# Reviewing a nanobody design against Csx3

The starting design was a nanobody (VHH) set against a patch of loops and helices on the CRISPR-associated protein Csx3 from an unclassified Acaryochloris. All structures and outcomes here came from computation, with nothing measured at the bench.

Target sequence: MTTFRLDLQESLLTVHYDPNLPAENDQIVKDVTQQLAQISKQGLLIGGELLKITGKQTIPLSYVIAHHVGHLYGAIAVFDPKLQRYVVAITHSPNYLLGDCLP

Starting nanobody: QVQLQESGGGLVQAGGSLRLSCAASGSFLRINMMGWYRQAPGKQRELVAAIYGNGDISYANSVKGRFTISRDNAANTVYLQMNSLKPEDTAVYYCNVEALDYSGRGQEYWGQGTQVTVSS

Modelled complex:
């Protein structure tokens, strides 16, 4: 069990935070890197035009996720709780522009 | 390591057709994206078409309705059927593949490029 757990369903990657399992970012980065590798080996990160990412993240954790998935999808959109929208942060697709807000 | 074998370029009259192919071989866990970029002299490389692991397809606006991307998953080969070619389609076309290596990380691969020249 880890502080942050990743769950991928279709094209939505959800980051779950467990406040009862505290850890520092040095361990969090290692744990999430292992989870991403396992999700990839299980064939769940198959690629698509858009991946949405939601859930509470630390700053180092968000870079680990972006590095792992950034080239697997045409665009990556991350949920912004203030805007209540997914904001396109990475794109290789003409259908999505950087900064686009998606429902 | 992934090797890409491109074919199908050449010289064609405006209004004509060409079919590009790119076969991926080598050592990988899975291919997540196959596609084509092009670069005209003095211009930046641009995406032309891509097909993703889940079947999603993207096209540049300038080629929609004229170009069709397709994939043979058993042969790890992507095709670009280019119809109604225009002089502005003249460029070097590069095969681009994103594949997972055995560590589970995505790796990007590029072909050597094939020249497509459309004369008026």

Numbering runs sequentially along each chain, without an antibody scheme. In CDR1, L29 and R30 lay against target S40, K41 and G43, while N32 hydrogen-bonded to the backbone of target L45 and I46. CDR2 followed the target's I46 to E49 loop, making several backbone hydrogen bonds. CDR3 met target S40, H68, H71 and L72, and framework L47 rested on target P94.

Each variant was built from, and compared with, the incumbent, meaning the best design so far. All replacements were in the nanobody.

## D56S+I57N

D56S+I57N underperformed the starting design badly in silico. In CDR2, D56 had lain against target G48 and E49 and hydrogen-bonded to the latter's backbone, while I57 only grazed that glutamate. No reliable pose emerged. Serine may have been too short to keep the bond, though the replacements were not tested separately.

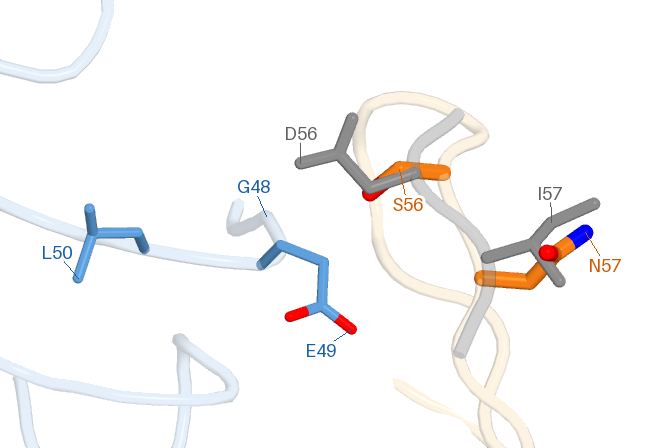
D56S+I57N beside target G48, E49 and L50, with old side chains gray, new ones orange and target residues blue. The close-ups each come from a single predicted structure, whose polar contacts are dashed; the text follows the consensus of the predictions, so the two can differ.

## Y52F+G53R

Y52F+G53R was predicted to destabilize the complex severely. Y52 had covered target G48, E49 and G74, and its CDR2 neighbor G53 had shared a backbone hydrogen bond with target I46. The variant could not be placed confidently. Arginine may have crowded that close approach, or the tyrosine hydroxyl may have mattered.

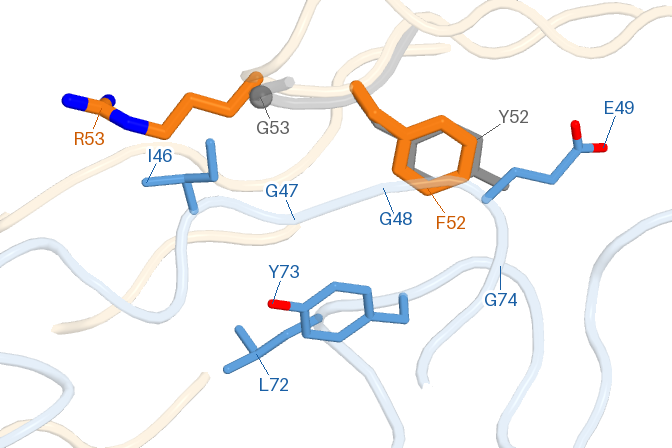
Y52F+G53R near target I46 to E49 and G74.

## R30M+D56H

With R30M+D56H, the nanobody greatly underperformed in silico. R30 in CDR1 had donated a hydrogen bond to the backbone of target S40, which a methionine side chain cannot do. Histidine put a ring where D56 had fitted against target E49. Without a dependable pose, neither explanation could be confirmed.

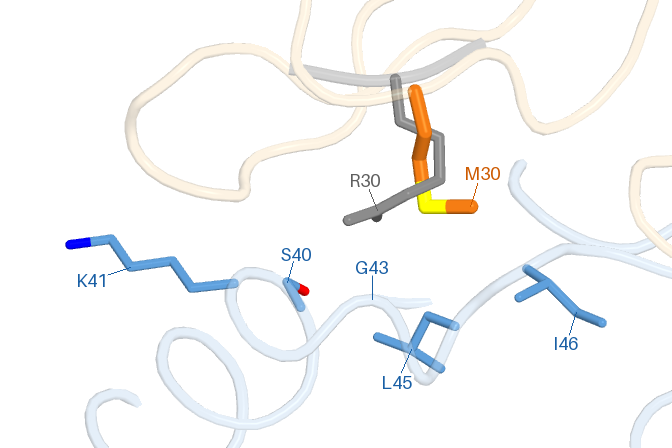
R30M near target S40, K41 and G43.

## Y52Q+G53K

A large destabilization was predicted for Y52Q+G53K. It removed the aromatic ring lying over target G48, E49 and G74, and again put a long, charged side chain where glycine had approached target I46. The pose was uncertain, but lost packing and crowding were both plausible.

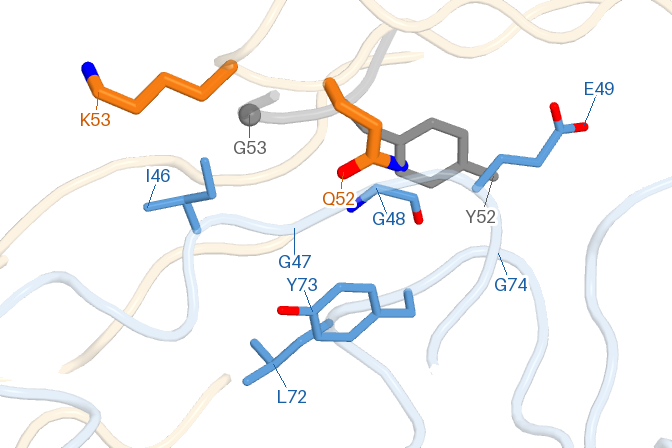
Y52Q+G53K beside target I46 to E49 and G74.

## S58Q+E108Y

S58Q+E108Y underperformed by a wide margin in silico. S58 in CDR2 had hydrogen-bonded to target E49, whereas E108 in CDR3 only brushed target H71. Glutamine's longer reach may have misplaced its polar end, but no trustworthy pose showed which replacement did the harm.

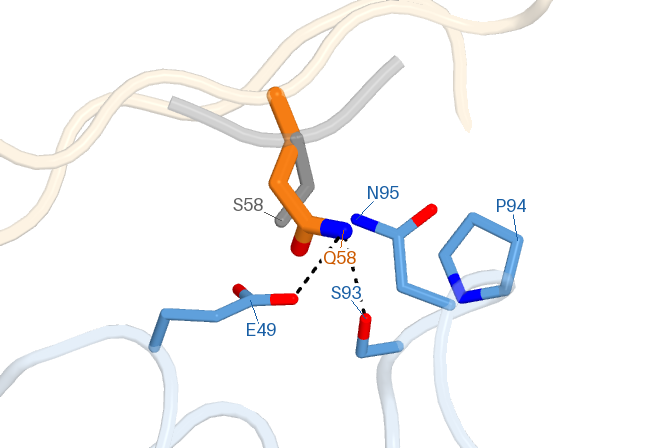
S58Q near target E49, P94 and N95.

## G53F+G106Y

G53F+G106Y was predicted to be strongly destabilizing. G53 had paired with the backbone of target I46, and G106 in CDR3 had skimmed target L72. Aromatic residues need more room and allow fewer backbone shapes than glycine, which may explain why no convincing pose was found.

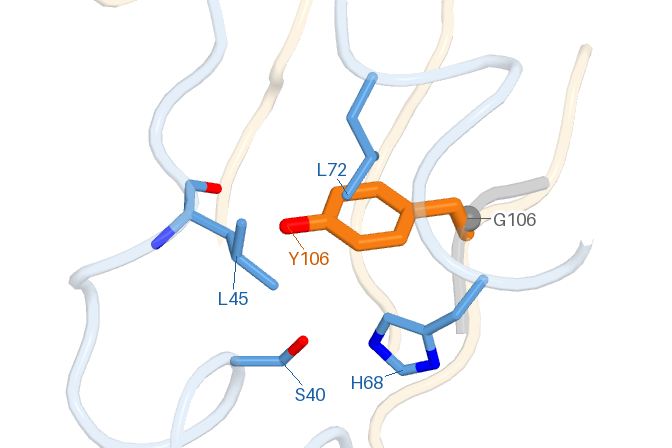
G106Y among target S40, L45, H68 and L72.

## R30K+E98Y

R30K+E98Y outperformed the starting design in silico and became the incumbent. K30 packed against target I46, giving up arginine's hydrogen bond to target S40. In CDR3, E98 had rested on target H71 alone, while Y98 also reached target L72 and H92. E108 settled against target H71 too. Broader packing on this histidine and leucine patch probably helped, although the gain belonged to the pair.

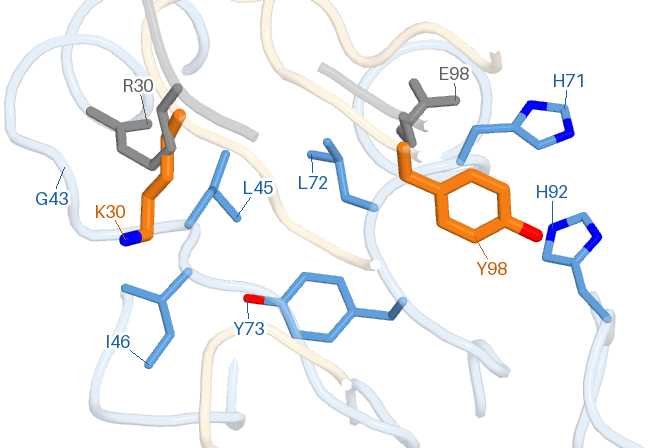
R30K+E98Y with target I46, H71, L72 and H92.

## Y52T+R105V

Against the new incumbent, Y52T+R105V underperformed drastically in silico. Threonine offered much less surface than Y52 had laid on target G48, E49 and G74, and valine could not reproduce the hydrogen bond from CDR3's R105 to target H67. Either loss might have accounted for the unresolved pose.

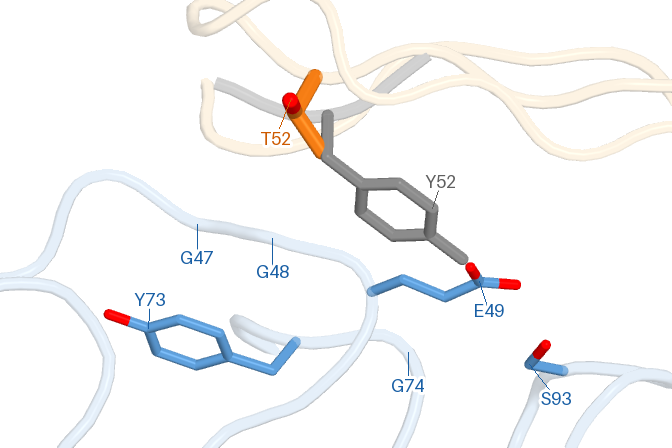
Y52T near target G48, E49 and G74.

## N54L+S58L

N54L+S58L was predicted to destabilize the complex greatly. In CDR2, N54 had nestled against target I46 and G47, pairing backbones with the latter, and S58 had hydrogen-bonded to target E49. Leucines may have suited these partly polar surroundings poorly, though the pose was too doubtful to tell.

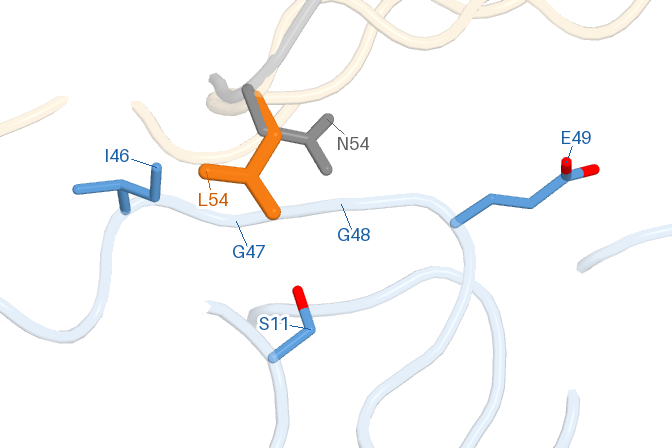
N54L beside target S11, I46 and G47.

## D56N+S58T

D56N+S58T performed about level with the incumbent in silico and was not kept. Both new residues preserved the hydrogen bonds to target E49, and T58 added contact with target P94. R105 and G106 also engaged target H68, without net benefit. The result suggested that position 56 did not require a negative charge.

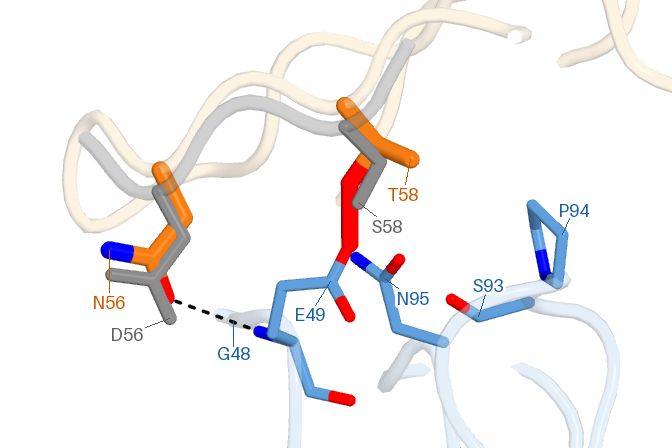
D56N+S58T with target G48, E49 and P94.

## L29I+N54G

L29I+N54G markedly underperformed in silico. I29 scarcely reached target K41, where leucine had packed. G54 retained the backbone bond to target G47 but lost the packing on target I46 and G47, and N32 also stopped packing on target I46. New hydrogen bonds from Y37 to target H92 and G106 to target H68 apparently could not compensate.

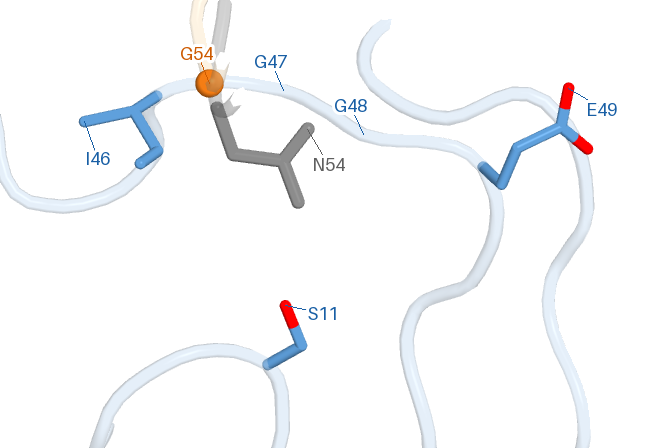
N54G next to target S11, I46 and G47.

## N54D+Y98R

The prediction for N54D+Y98R was a severe destabilization. N54 had sat against target I46 and G47, and Y98 against target H71, L72 and H92. Both positions became charged, and no credible pose resulted. Aspartate might have been unwelcome near backbone carbonyls and target E49, but this variant alone could not assign the cause.

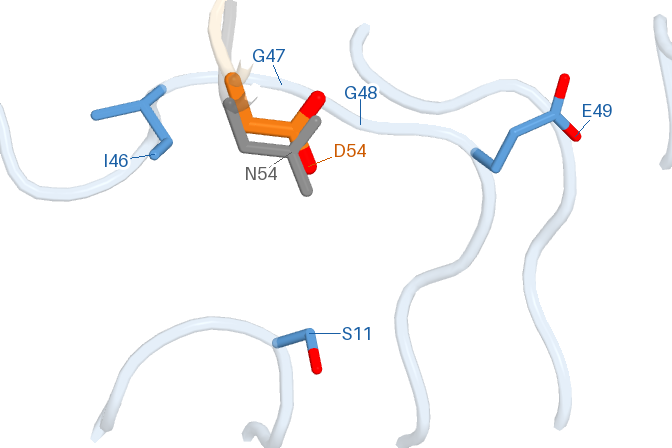
N54D alongside target I46, G47 and E49.

## N32Q+S103D

N32Q+S103D heavily underperformed the incumbent in silico. Q32 kept its contacts with target L45 and L72 but lost both the hydrogen bond and the packing with target I46. In CDR3, D103 stayed as marginal as serine near target A37 and K41. K30, Y98 and L100 also lost contacts, so glutamine's extra methylene may have shifted the surrounding interface.

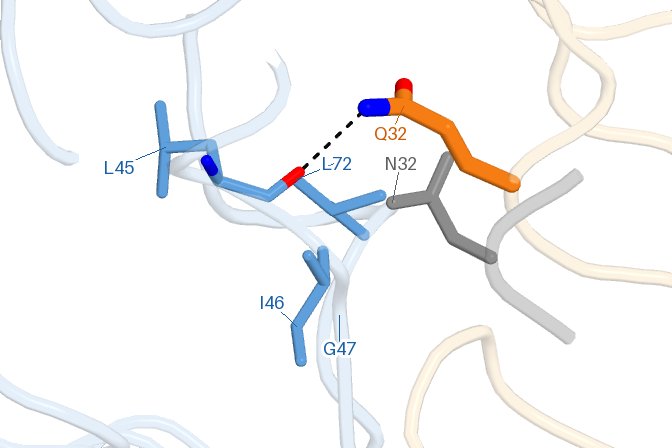
N32Q among target L45, I46 and L72.

## I31Y+G106D

I31Y+G106D was predicted to destabilize the complex sharply. I31 in CDR1 had only brushed target I46, as G106 had target H68, H71 and L72. The variant had no reliable pose, and such light contacts did not explain the loss.

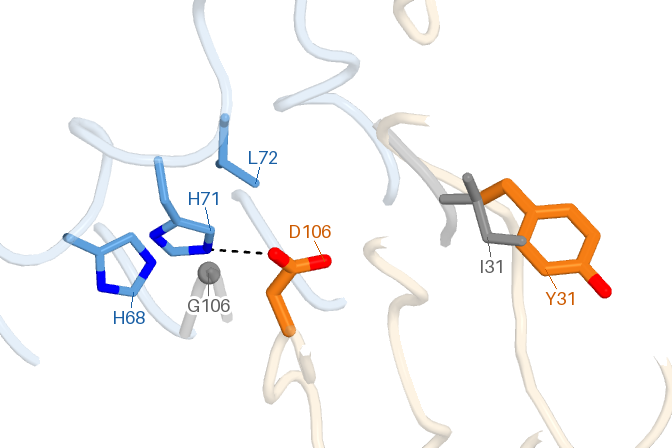
I31Y+G106D with target H68, H71 and L72.

## Y98R+L100Q

Y98R+L100Q was predicted to stabilize the complex and was carried forward alongside K30. R98 held target H71 and H92 but let go of target L72. Q100 kept leucine's packing on target L72 and turned its contact with target S40 into a hydrogen bond, plausibly a better match for this mixed surface.

Elsewhere, S58 bonded to target N95 and G106 to target H68, L29 moved from target K41 to S40, and N32 released target I46. Since arginine was acceptable at 98 here, N54D became the likelier cause of the N54D+Y98R result.

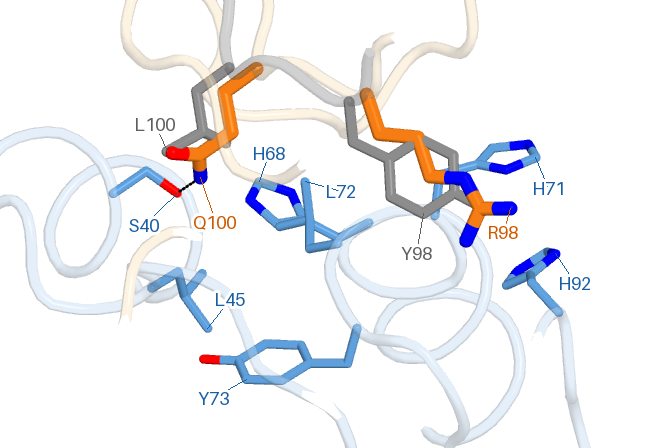
Y98R+L100Q with target S40, H71, L72 and H92.

## S58Y+A99S

S58Y+A99S outperformed the incumbent in silico and took its place. Y58 exchanged serine's hydrogen bonds to target E49 and N95 for packing on target P94 and N95. Aromatic rings often sit well against proline, which could explain the contrast with the glutamine and leucine variants. S99 in CDR3, like alanine, hardly touched target L72, but an indirect contribution remained possible. R105 traded its bond to target H67 for packing on target H68.

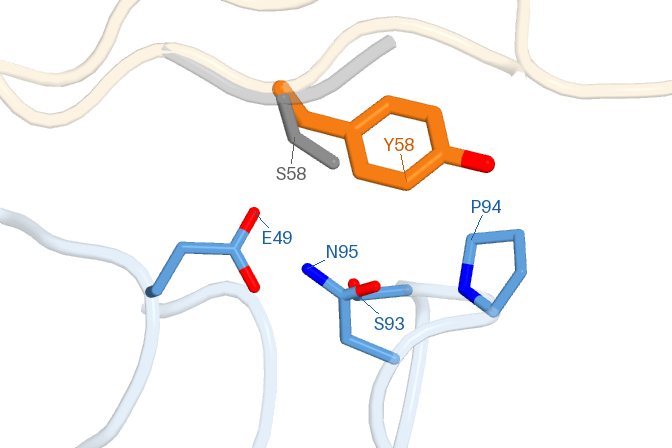
S58Y beside target E49, P94 and N95.

## S103H+E108Y

In silico, S103H+E108Y underperformed by a long way. H103 remained at the fringe of target A37 and H68, and Y108 lay on target H71 as glutamate had. Y52 gained a bond to target E49, but R98 left target H71, and R105 and G106 lost their hold on target H68. Tyrosine may have competed with R98 and unsettled CDR3.

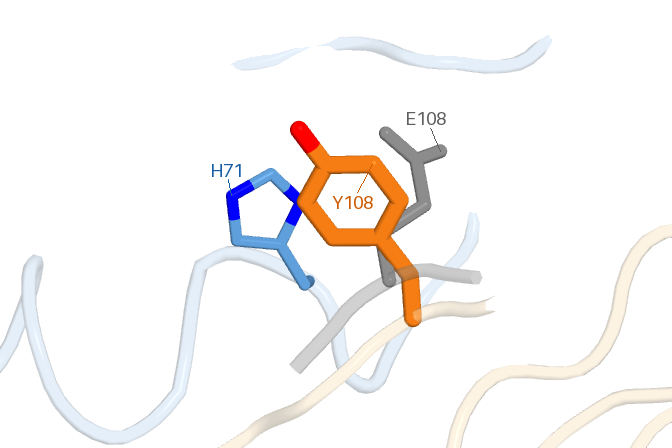
E108Y next to target H71.

## K30R+Y58S

K30R+Y58S, which restored the starting residues at those positions, was predicted to destabilize the complex. R30, S58 and N32 recovered hydrogen bonds to target S40, E49 and I46, respectively. However, the packing on target P94 and N95 disappeared, as did the contacts of R105 and G106 with target H68. Those losses seemed to outweigh the recovered bonds.

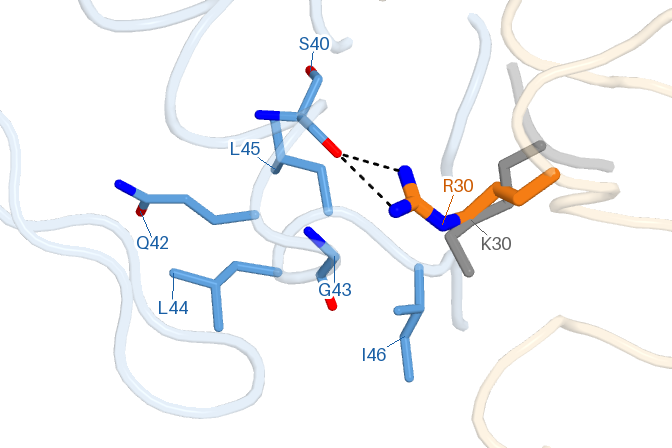
K30R near target S40, G43 and I46.

## L29R+Q107N

L29R+Q107N left predicted stability essentially unchanged, so the incumbent stayed. R29 kept leucine's contact with target S40, added a hydrogen bond to it and reached target K41. N107 in CDR3 only grazed target H71, as glutamine had. N32 and Q100 gained bonds to the target backbone, perhaps offset by G104 losing its bond to target H68.

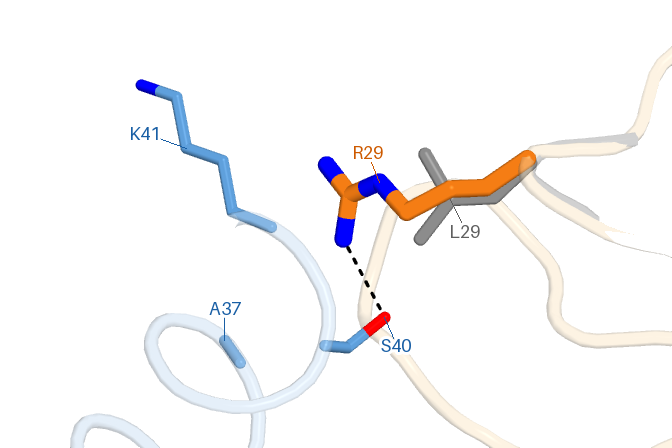
L29R beside target A37, S40 and K41.

## The final design: R30K+S58Y+E98R+A99S+L100Q

The best design was the incumbent established by S58Y+A99S. It far outperformed the start in silico, and its interface was predicted with confidence.

Final nanobody: QVQLQESGGGLVQAGGSLRLSCAASGSFLKINMMGWYRQAPGKQRELVAAIYGNGDIYYANSVKGRFTISRDNAANTVYLQMNSLKPEDTAVYYCNVRSQDYSGRGQEYWGQGTQVTVSS

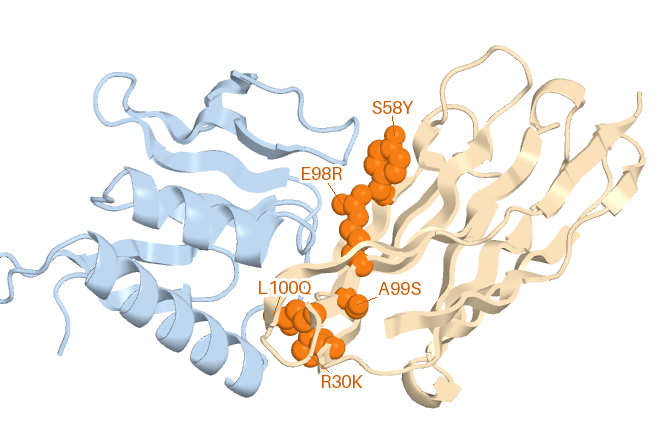
The whole final complex, with the target pale blue, the nanobody pale orange and side chains that differ from the start as orange spheres.

## What the predictions favored

Along the target's L45 to E49 loop, the predictions favored a close fit to the backbone: asparagines at nanobody positions 32 and 54, tyrosine at 52, glycine at 53, and aspartate or asparagine at 56. On either side, the preferred combination placed K30 against target G43 and I46, and Y58 against target P94 and N95.

In CDR3, they favored a long side chain at 98 spanning target H71 and H92, and a glutamine at 100 able to bond to target S40 while covering target L72. G104, R105 and G106 held target H68, with E108 against target H71.

The replacements to avoid, on this evidence, were bulk at 53, loss of tyrosine at 52, a longer side chain at 32, serine or histidine at 56, tyrosine at 108, and departures from N54 or G106. Because every replacement was tested with a partner, these preferences remain inferences. Extra hydrogen bonds did not reliably improve predicted binding, especially when packing was lost alongside them.